# A minibinder against a T9SS type B sorting domain-containing protein

A phenylalanine projects from a long strand of the target, a T9SS type B sorting domain-containing protein from Flavobacteriaceae, and the starting minibinder gathers strand, loop and helix side chains around it. All structures and outcomes here are computed, with each effect judged by comparing predicted interfaces, and nothing is measured.

Target sequence: MVVEDENGCTAEAQINMEFIDIEIPNFFTPNDDGDNDTWVPENLEGFPRARVEVFDRYGRIITQFGHKGEWDGTYNGSLLPTGDYWYTITLDGGRQFVGNVTLYR

Starting binder, 88 residues: DNFRETIARLVVQLPDDSPRQRRRLERFARDVSREITRELGRPVDHEISTEPDGRPSVLLMGDGMSPDEKERVRRIIDRRSAEFLANQ

Folding the sequences together gives this model.
Amino acid sequence: MVVEDENGCTAEAQINMEFIDIEIPNFFTPNDDGDNDTWVPENLEGFPRARVEVFDRYGRIITQFGHKGEWDGTYNGSLLPTGDYWYTITLDGGRQFVGNVTLYR
Amino acid sequence: DNFRETIARLVVQLPDDSPRQRRRLERFARDVSREITRELGRPVDHEISTEPDGRPSVLLMGDGMSPDEKERVRRIIDRRSAEFLANQ
């Protein structure tokens, strides 16, 4: 049997560090099942001047949003089909990310 | 352009809430941001905030970092943190 001392180290200092950056999903399933129904980079709220733009394969801008926005897989209220879409993300310091996201219906 | 983003968060458990500990934290935050500024050759600022659970945090703000820059910054933060923790 192990007896623990009640004199725990309640006064000790600690530092926990985390770099803060976005994480960009490469797919979503906007089918109203409560999972992955919108597309938004994780941690985007930490970048108040972020700008996100989403394009179709013809280069048409589908949606654009800031740090509190998201995309539900529609264009002007119409459901977009399963397929690949492209994004740019420009962050506060000028960093830019370009890639694609797959919409699954 | 002077626009900066939060690039790191250091959540700090102080041994107590005394004015001495608060001054130590302020000095730590300043010294960390200054050393990182020198290392990267561009400004990194700091702000002290409060986490939902009441612990203070040091937010570092600057331009985004490459993987190499993150590794260099991690070494600075680890060393400064170890010094801070050892000198309670």

That phenylalanine is the target's Phe19. The binder's first strand pairs with the backbone around it, from Gln14 to Ile20, while the binder's second helix covers Ile15, Met17 and Phe19. Each variant is made from the working design, the best so far, and compared with it. Mutations always refer to the binder.

## The paired strand and its surroundings

The first variant is V11T+G64Y+D68E. Binder Val11 makes a backbone hydrogen bond with target Asn16, Gly64 grazes target Arg95, and Asp68 has no steady contact. The combination is predicted to be neutral and is not kept. Thr11 preserves the backbone bond, Tyr64 lies against target Asp21 and Arg95, and Glu68 remains off the interface. The added aromatic contact brings no net gain in this company.

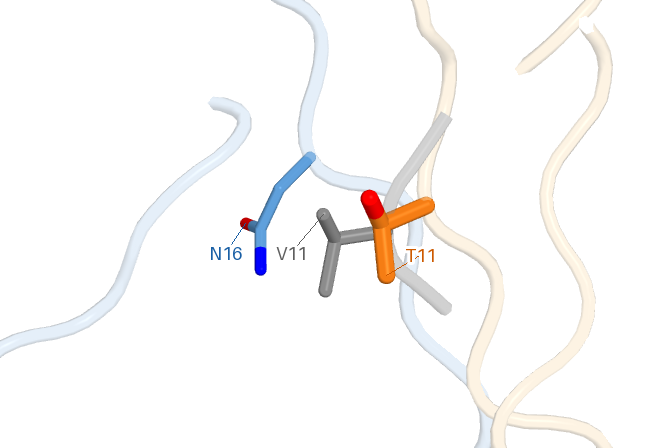
V11T beside target Asn16, with the old side chain in gray, the new one in orange and target residues in blue. Here and below, any dashes link polar atoms that lie close in one sampled model; the text counts only contacts that most of the models share.

F3M+E5I+S57L changes the beginning of the first strand and a site on the third. Binder Phe3 rests on target Arg49, Glu5 touches target Phe47 close to the like-charged Asp92, and Ser57 makes no lasting contact. This variant is predicted to bind far better and becomes the working design.

The pose shifts, and backbone pairing extends to target Ile22 and Ile24. Met3 packs against Ile24, Tyr87 and Val98, and Ile5 against Ile24 and Phe97. Binder Asn2 gains a hydrogen bond to target Glu23, Met65 leaves Phe19, and Leu57 still has no partner. Longer pairing, burial of a hydrophobic patch and relief of charge repulsion probably all help, although no single mutation can take the credit.

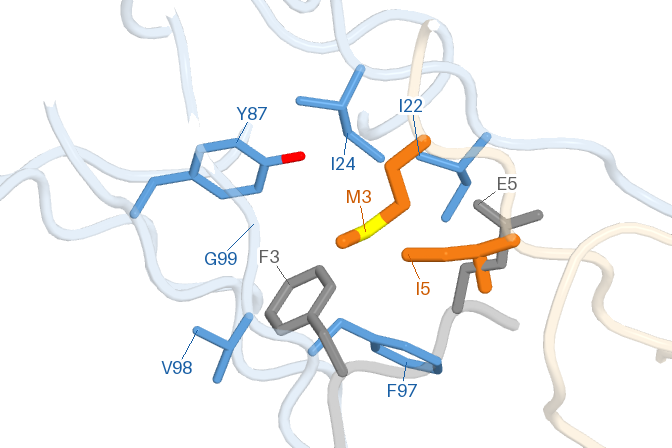
E5I and F3M among target Ile22, Ile24, Tyr87, Phe97 and Val98, with the old binder laid onto the new pose.

## Side chains facing Arg95, Met17 and Glu18

D45E lengthens an acid on the binder's second strand, where Asp45 lies against target Arg95 and forms a salt bridge with it. The computed effect is neutral, so Asp45 stays. Glu45 retains the bridge without the packing, and binder Ile5 loses touch with target Ile24. A flexible arginine can presumably meet an acid of either length.

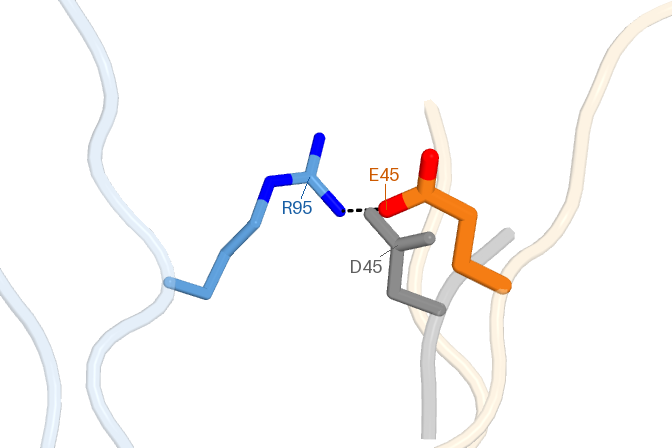
D45E next to target Arg95.

On the second helix, R74K replaces an arginine that covers target Met17 and Phe19. Predicted binding is essentially unchanged, and the mutation is set aside. Lys74 covers the same residues, while binder Met3 picks up target Phe97. The aliphatic stem that arginine and lysine share seems sufficient here.

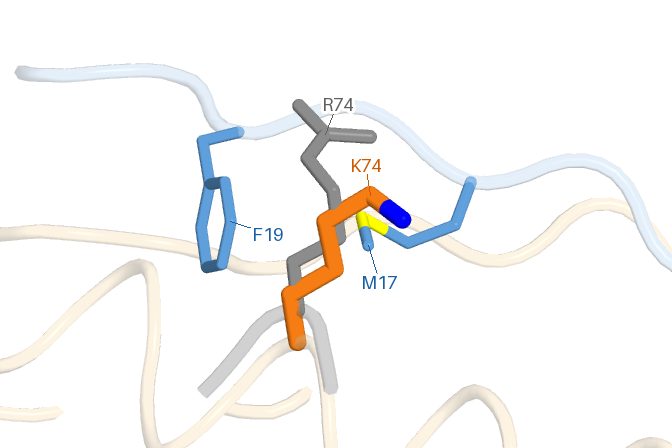
R74K over target Met17 and Phe19.

R9E reverses a charge in the paired strand. Binder Arg9 meets target Glu18 through both a backbone hydrogen bond and a salt bridge, and it packs against Ile20. The mutation is predicted to be strongly deleterious and is dropped. Glu9 keeps the backbone bond and the Ile20 contact, but it puts one acid beside another. The pose shifts, binder Asn2 loses target Glu23 and Ile24, and Met65 returns to Phe19. Replacing attraction with repulsion probably unsettles the strand well beyond the mutated site.

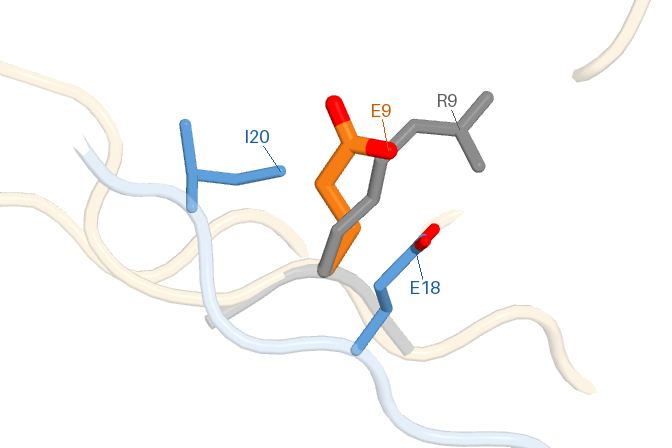
R9E near target Glu18 and Ile20, with the old binder laid onto the new pose.

## The sheet facing Asp92

E47S shortens a second-strand side chain that touches target Gly93. It is computed to be favorable and joins the working design. Ser47 settles against target Asp92, and Arg95 gains a hydrogen bond from the backbone of binder Pro43 and a salt bridge with binder Asp63. Binder Met3 also reaches target Phe97. Removing a long acid from the neighborhood of Asp92 plausibly lets the sheet sit closer, whether through size, charge or both.

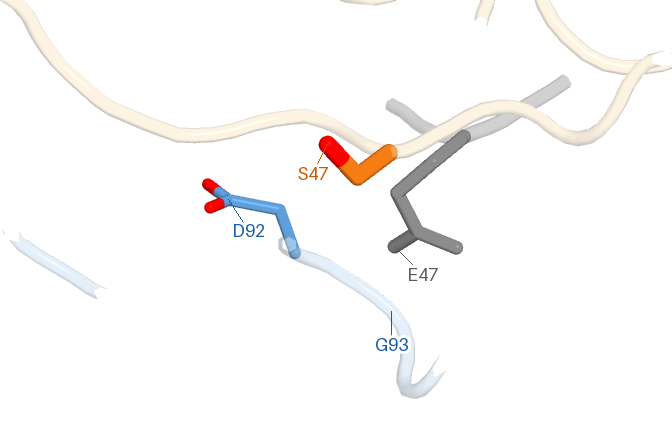
E47S beside target Asp92 and Gly93.

On the third strand, L59F puts a ring in place of a leucine that contacts target Phe47 and Asp92. The variant is predicted to bind worse, and Leu59 is retained. Phe59 touches only Phe47, and the contacts from binder Ser47 to Asp92 and from Pro43 to Arg95 disappear. The larger, stiffer side chain may hold the sheet away from this part of the target.

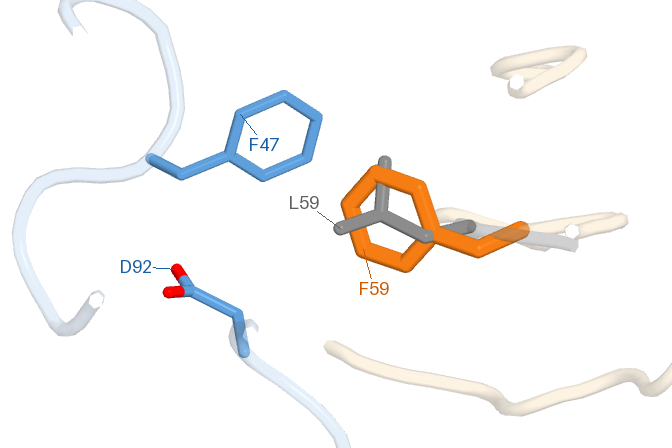
L59F with target Phe47 and Asp92.

## Polar contacts around Asp21 and Arg95

Binder Lys70 lies across target Phe19 and forms a salt bridge with Asp21. K70M, which removes its charge, is predicted to be neutral and is not adopted. Met70 still covers Phe19, though the bridge is gone and binder Arg4 leaves target Glu23. The bridge appears dispensable when a flexible, nonpolar chain stays on the ring.

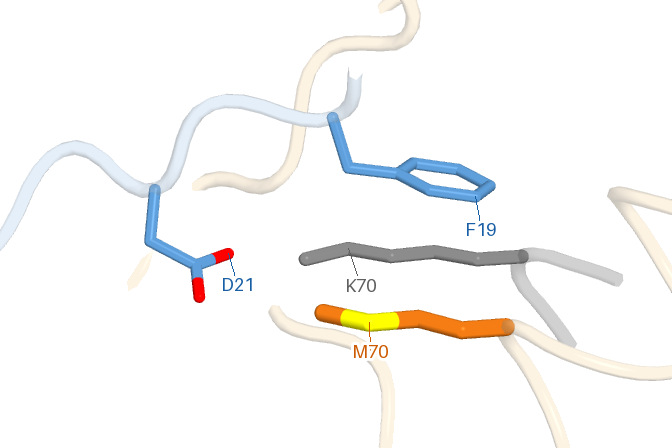
K70M beside target Phe19 and Asp21.

D45N takes the charge off binder Asp45, which packs against target Arg95 and pairs with its positive charge. The prediction shows no real difference, leaving the working design as it is. Asn45 keeps the packing and offers a hydrogen bond instead. Together with D45E, this suggests that a polar partner for Arg95 is enough at this position.

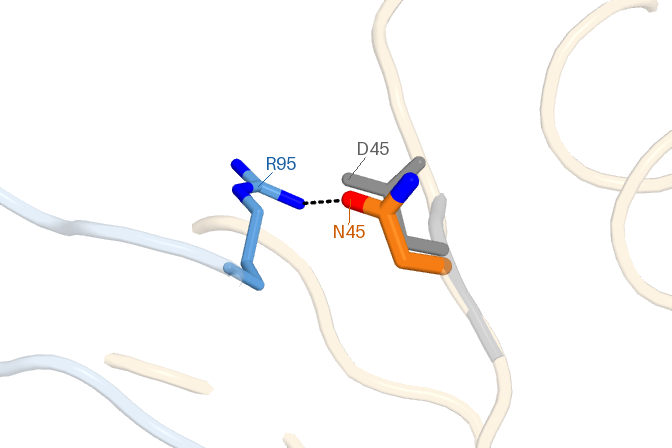
D45N next to target Arg95.

K70H places an imidazole where binder Lys70 spans target Phe19 and Asp21. This mutation is computed to be unfavorable and is discarded. His70 touches Phe19 and hydrogen-bonds to Asp21, and binder Thr6 gains Phe19. However, binder Ile5 loses target Ile24, Pro43 loses Arg95, and Ser47 loses Asp92. Because methionine is tolerated, lost charge is an unlikely explanation. The short, rigid ring more probably disturbs how the binder sits.

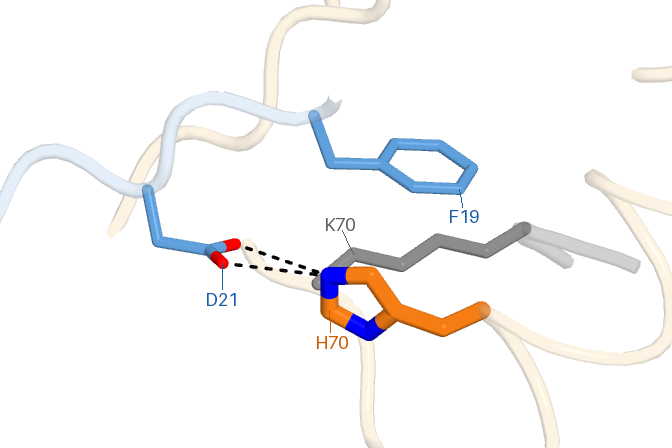
K70H with target Phe19 and Asp21.

## Along the first strand

R4H alters a binder arginine that rests on target Glu23. The variant is predicted to bind worse, so Arg4 remains. His4 only brushes target Ile22, and binder Ser47 slips off Asp92. A long, positive side chain likely suits this acidic stretch better than a short, mostly uncharged one.

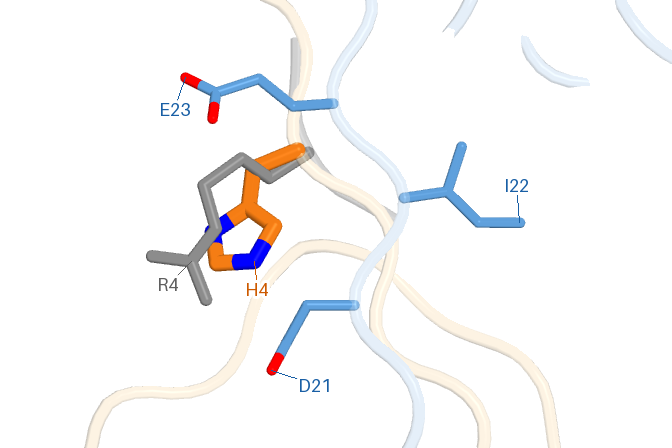
R4H near target Asp21, Ile22 and Glu23.

I5V trims a methyl group from binder Ile5, which pairs with the backbone of target Ile22 and packs against Ile22, Ile24 and Phe97. The change is predicted to be deleterious and is left behind. Val5 keeps the backbone bond but packs only against Phe97, and neighboring Met3 loses target Tyr87, Phe97 and Val98. New contacts from binder Asp1 to target Asn26 and from Met61 to Phe97 do not compensate. Valine seems too small to fill the patch and support Met3.

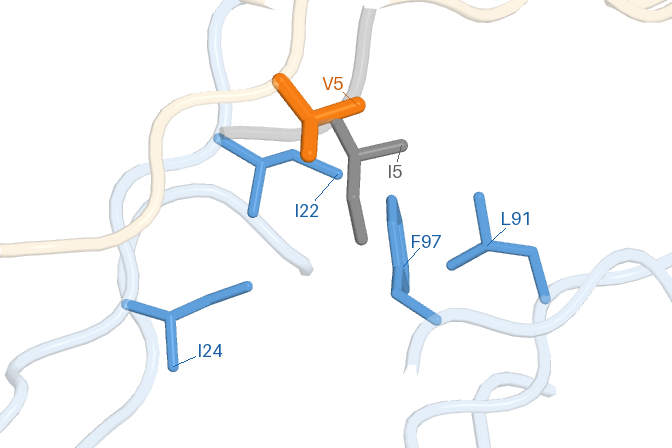
I5V among target Ile22, Ile24, Leu91 and Phe97.

In D1N+R9E+M65R, the replaced Asp1 and Met65 only skim target Asn26 and Phe19, respectively, while Arg9 holds Glu18 and lies against Ile20. The set is computed to be highly unfavorable and is rejected. No reliable pose emerges, so new contacts cannot be described. R9E is the likeliest cause, given its effect alone, but the other mutations may contribute.

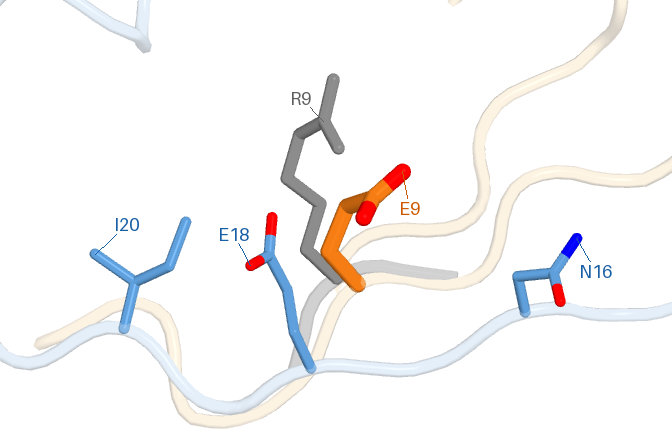
R9E near target Asn16, Glu18 and Ile20, with the variant laid onto the earlier design's pose.

V11Y enlarges binder Val11, whose only contact is its backbone hydrogen bond with target Asn16. The mutation is predicted to be beneficial and is carried forward. Tyr11 keeps that bond, lies against target Glu18 and hydrogen-bonds to it. Elsewhere, binder Arg9 gains target Phe47 as Leu59 loses it, Leu85 gains Ile15, and Gln88 gains Ala13. Tyrosine probably helps by reaching an acid that neither valine nor threonine engages.

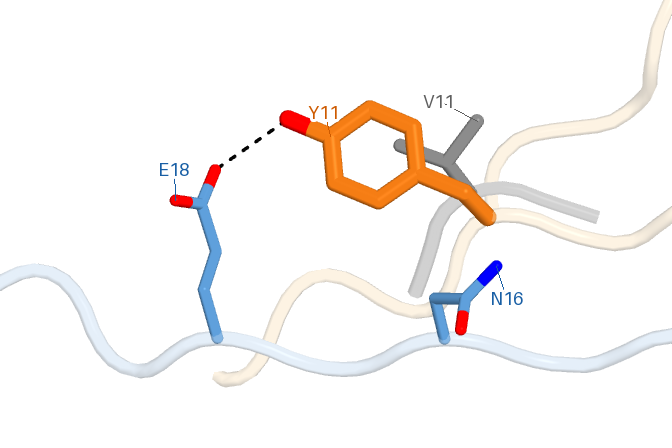
V11Y beside target Asn16 and Glu18.

M3F+Y11T+D78E touches both ends of the strand and the second helix. Binder Met3 sits among target Ile24, Tyr87, Phe97 and Val98, Tyr11 engages Glu18, and Asp78 has no stable contact. Together the mutations are predicted to be deleterious, and none is kept. Both strand positions retain their backbone bonds, but Phe3 misses Tyr87 and Val98, and Thr11 misses Glu18. Glu78 touches nothing consistently. The Phe47 contact passes back from binder Arg9 to Leu59, and Gln88 leaves target Ala13. Either strand mutation, or both, could account for the decline.

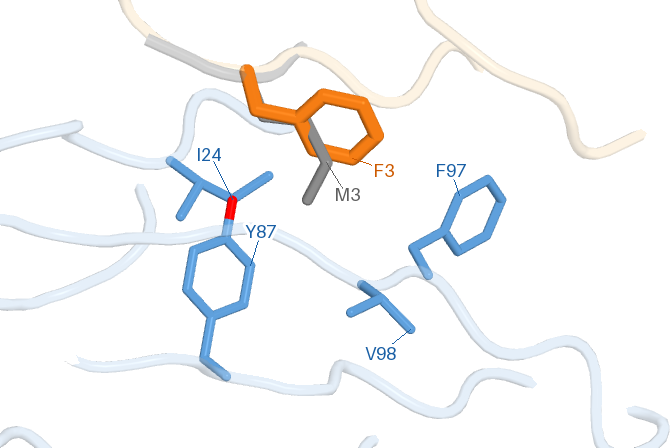
M3F among target Ile24, Tyr87, Phe97 and Val98.

## Hydrophobic contacts with Leu91 and Met17

M61F changes a third-strand methionine that packs against target Leu91 and Asp92 and makes a backbone hydrogen bond to Arg95. The variant is predicted to bind much worse and is not taken up. Phe61 lies against Arg95 and Phe97 instead, without the hydrogen bond. Binder Ser47 and Leu59 both lose Asp92, and Ile5 loses Ile24, although Ala8 gains target Met17. The ring apparently cannot follow methionine's path and displaces the surrounding sheet.

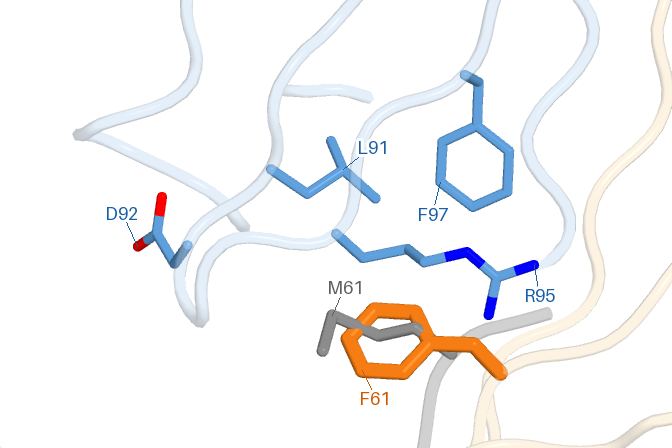
M61F with target Leu91, Asp92, Arg95 and Phe97.

I77L moves the branch point of a second-helix side chain that rests on target Met17. Its computed effect is strongly unfavorable, so Ile77 stays. The prediction gives no trustworthy pose. Isoleucine's shape may matter for meeting Met17 or for packing the binder's own helix, but the contacts do not explain so large an effect.

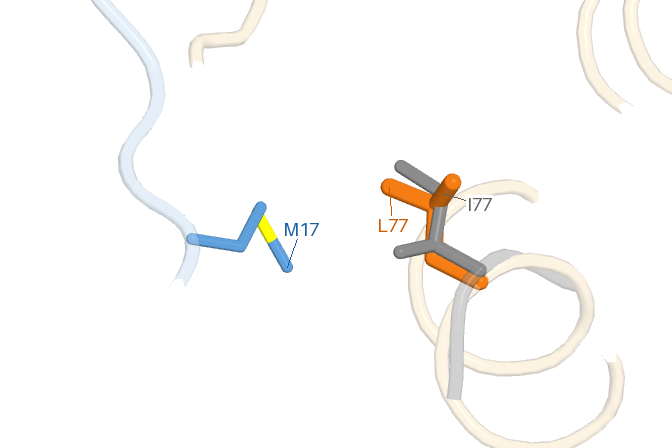
I77L near target Met17, with the variant laid onto the earlier design's pose.

## The complete interface

The best design overall carries F3M+E5I+V11Y+E47S+S57L. It is predicted to bind far better than the starting design, and its interface is modelled with confidence.

Final binder: DNMRITIARLYVQLPDDSPRQRRRLERFARDVSREITRELGRPVDHSISTEPDGRPLVLLMGDGMSPDEKERVRRIIDRRSAEFLANQ

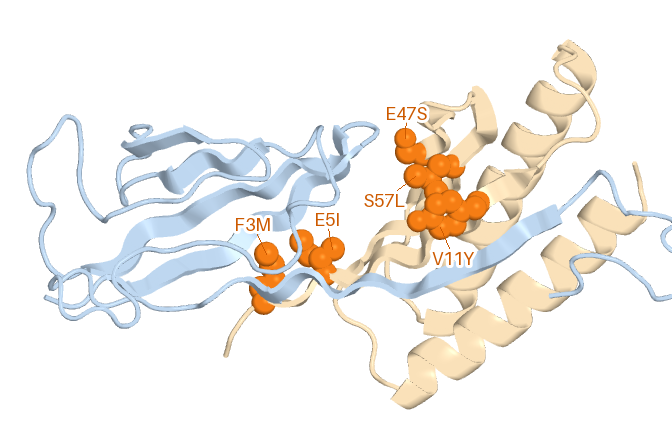
The whole final complex, with the target in pale blue, the binder in pale orange and side chains that differ from the start as orange spheres.

The predictions favor a binder strand paired with the target from Gln14 to Ile24. At one end, flexible Met3 and full-sized Ile5 cover the hydrophobic patch around target Ile24, Tyr87, Phe97 and Val98. Along the strand, target acids are best met by long, complementary side chains: Arg4 for Asp21 and Glu23, and Arg9 and Tyr11 for Glu18.

Facing target Leu91 and Asp92, the models prefer a small, uncharged residue at binder position 47 and the nonaromatic Leu59 and Met61. Position 45 accepts an acid or an amide opposite Arg95. Over target Met17 and Phe19, the helix is best served by Ile77 and by long, flexible side chains at 70 and 74.

The predictions disfavor an acid at binder position 9, and probably any acid crowding target Asp92. They also argue against histidine at 4 or 70, phenylalanine at 59 or 61, and the seemingly mild substitutions of valine at 5 and leucine at 77.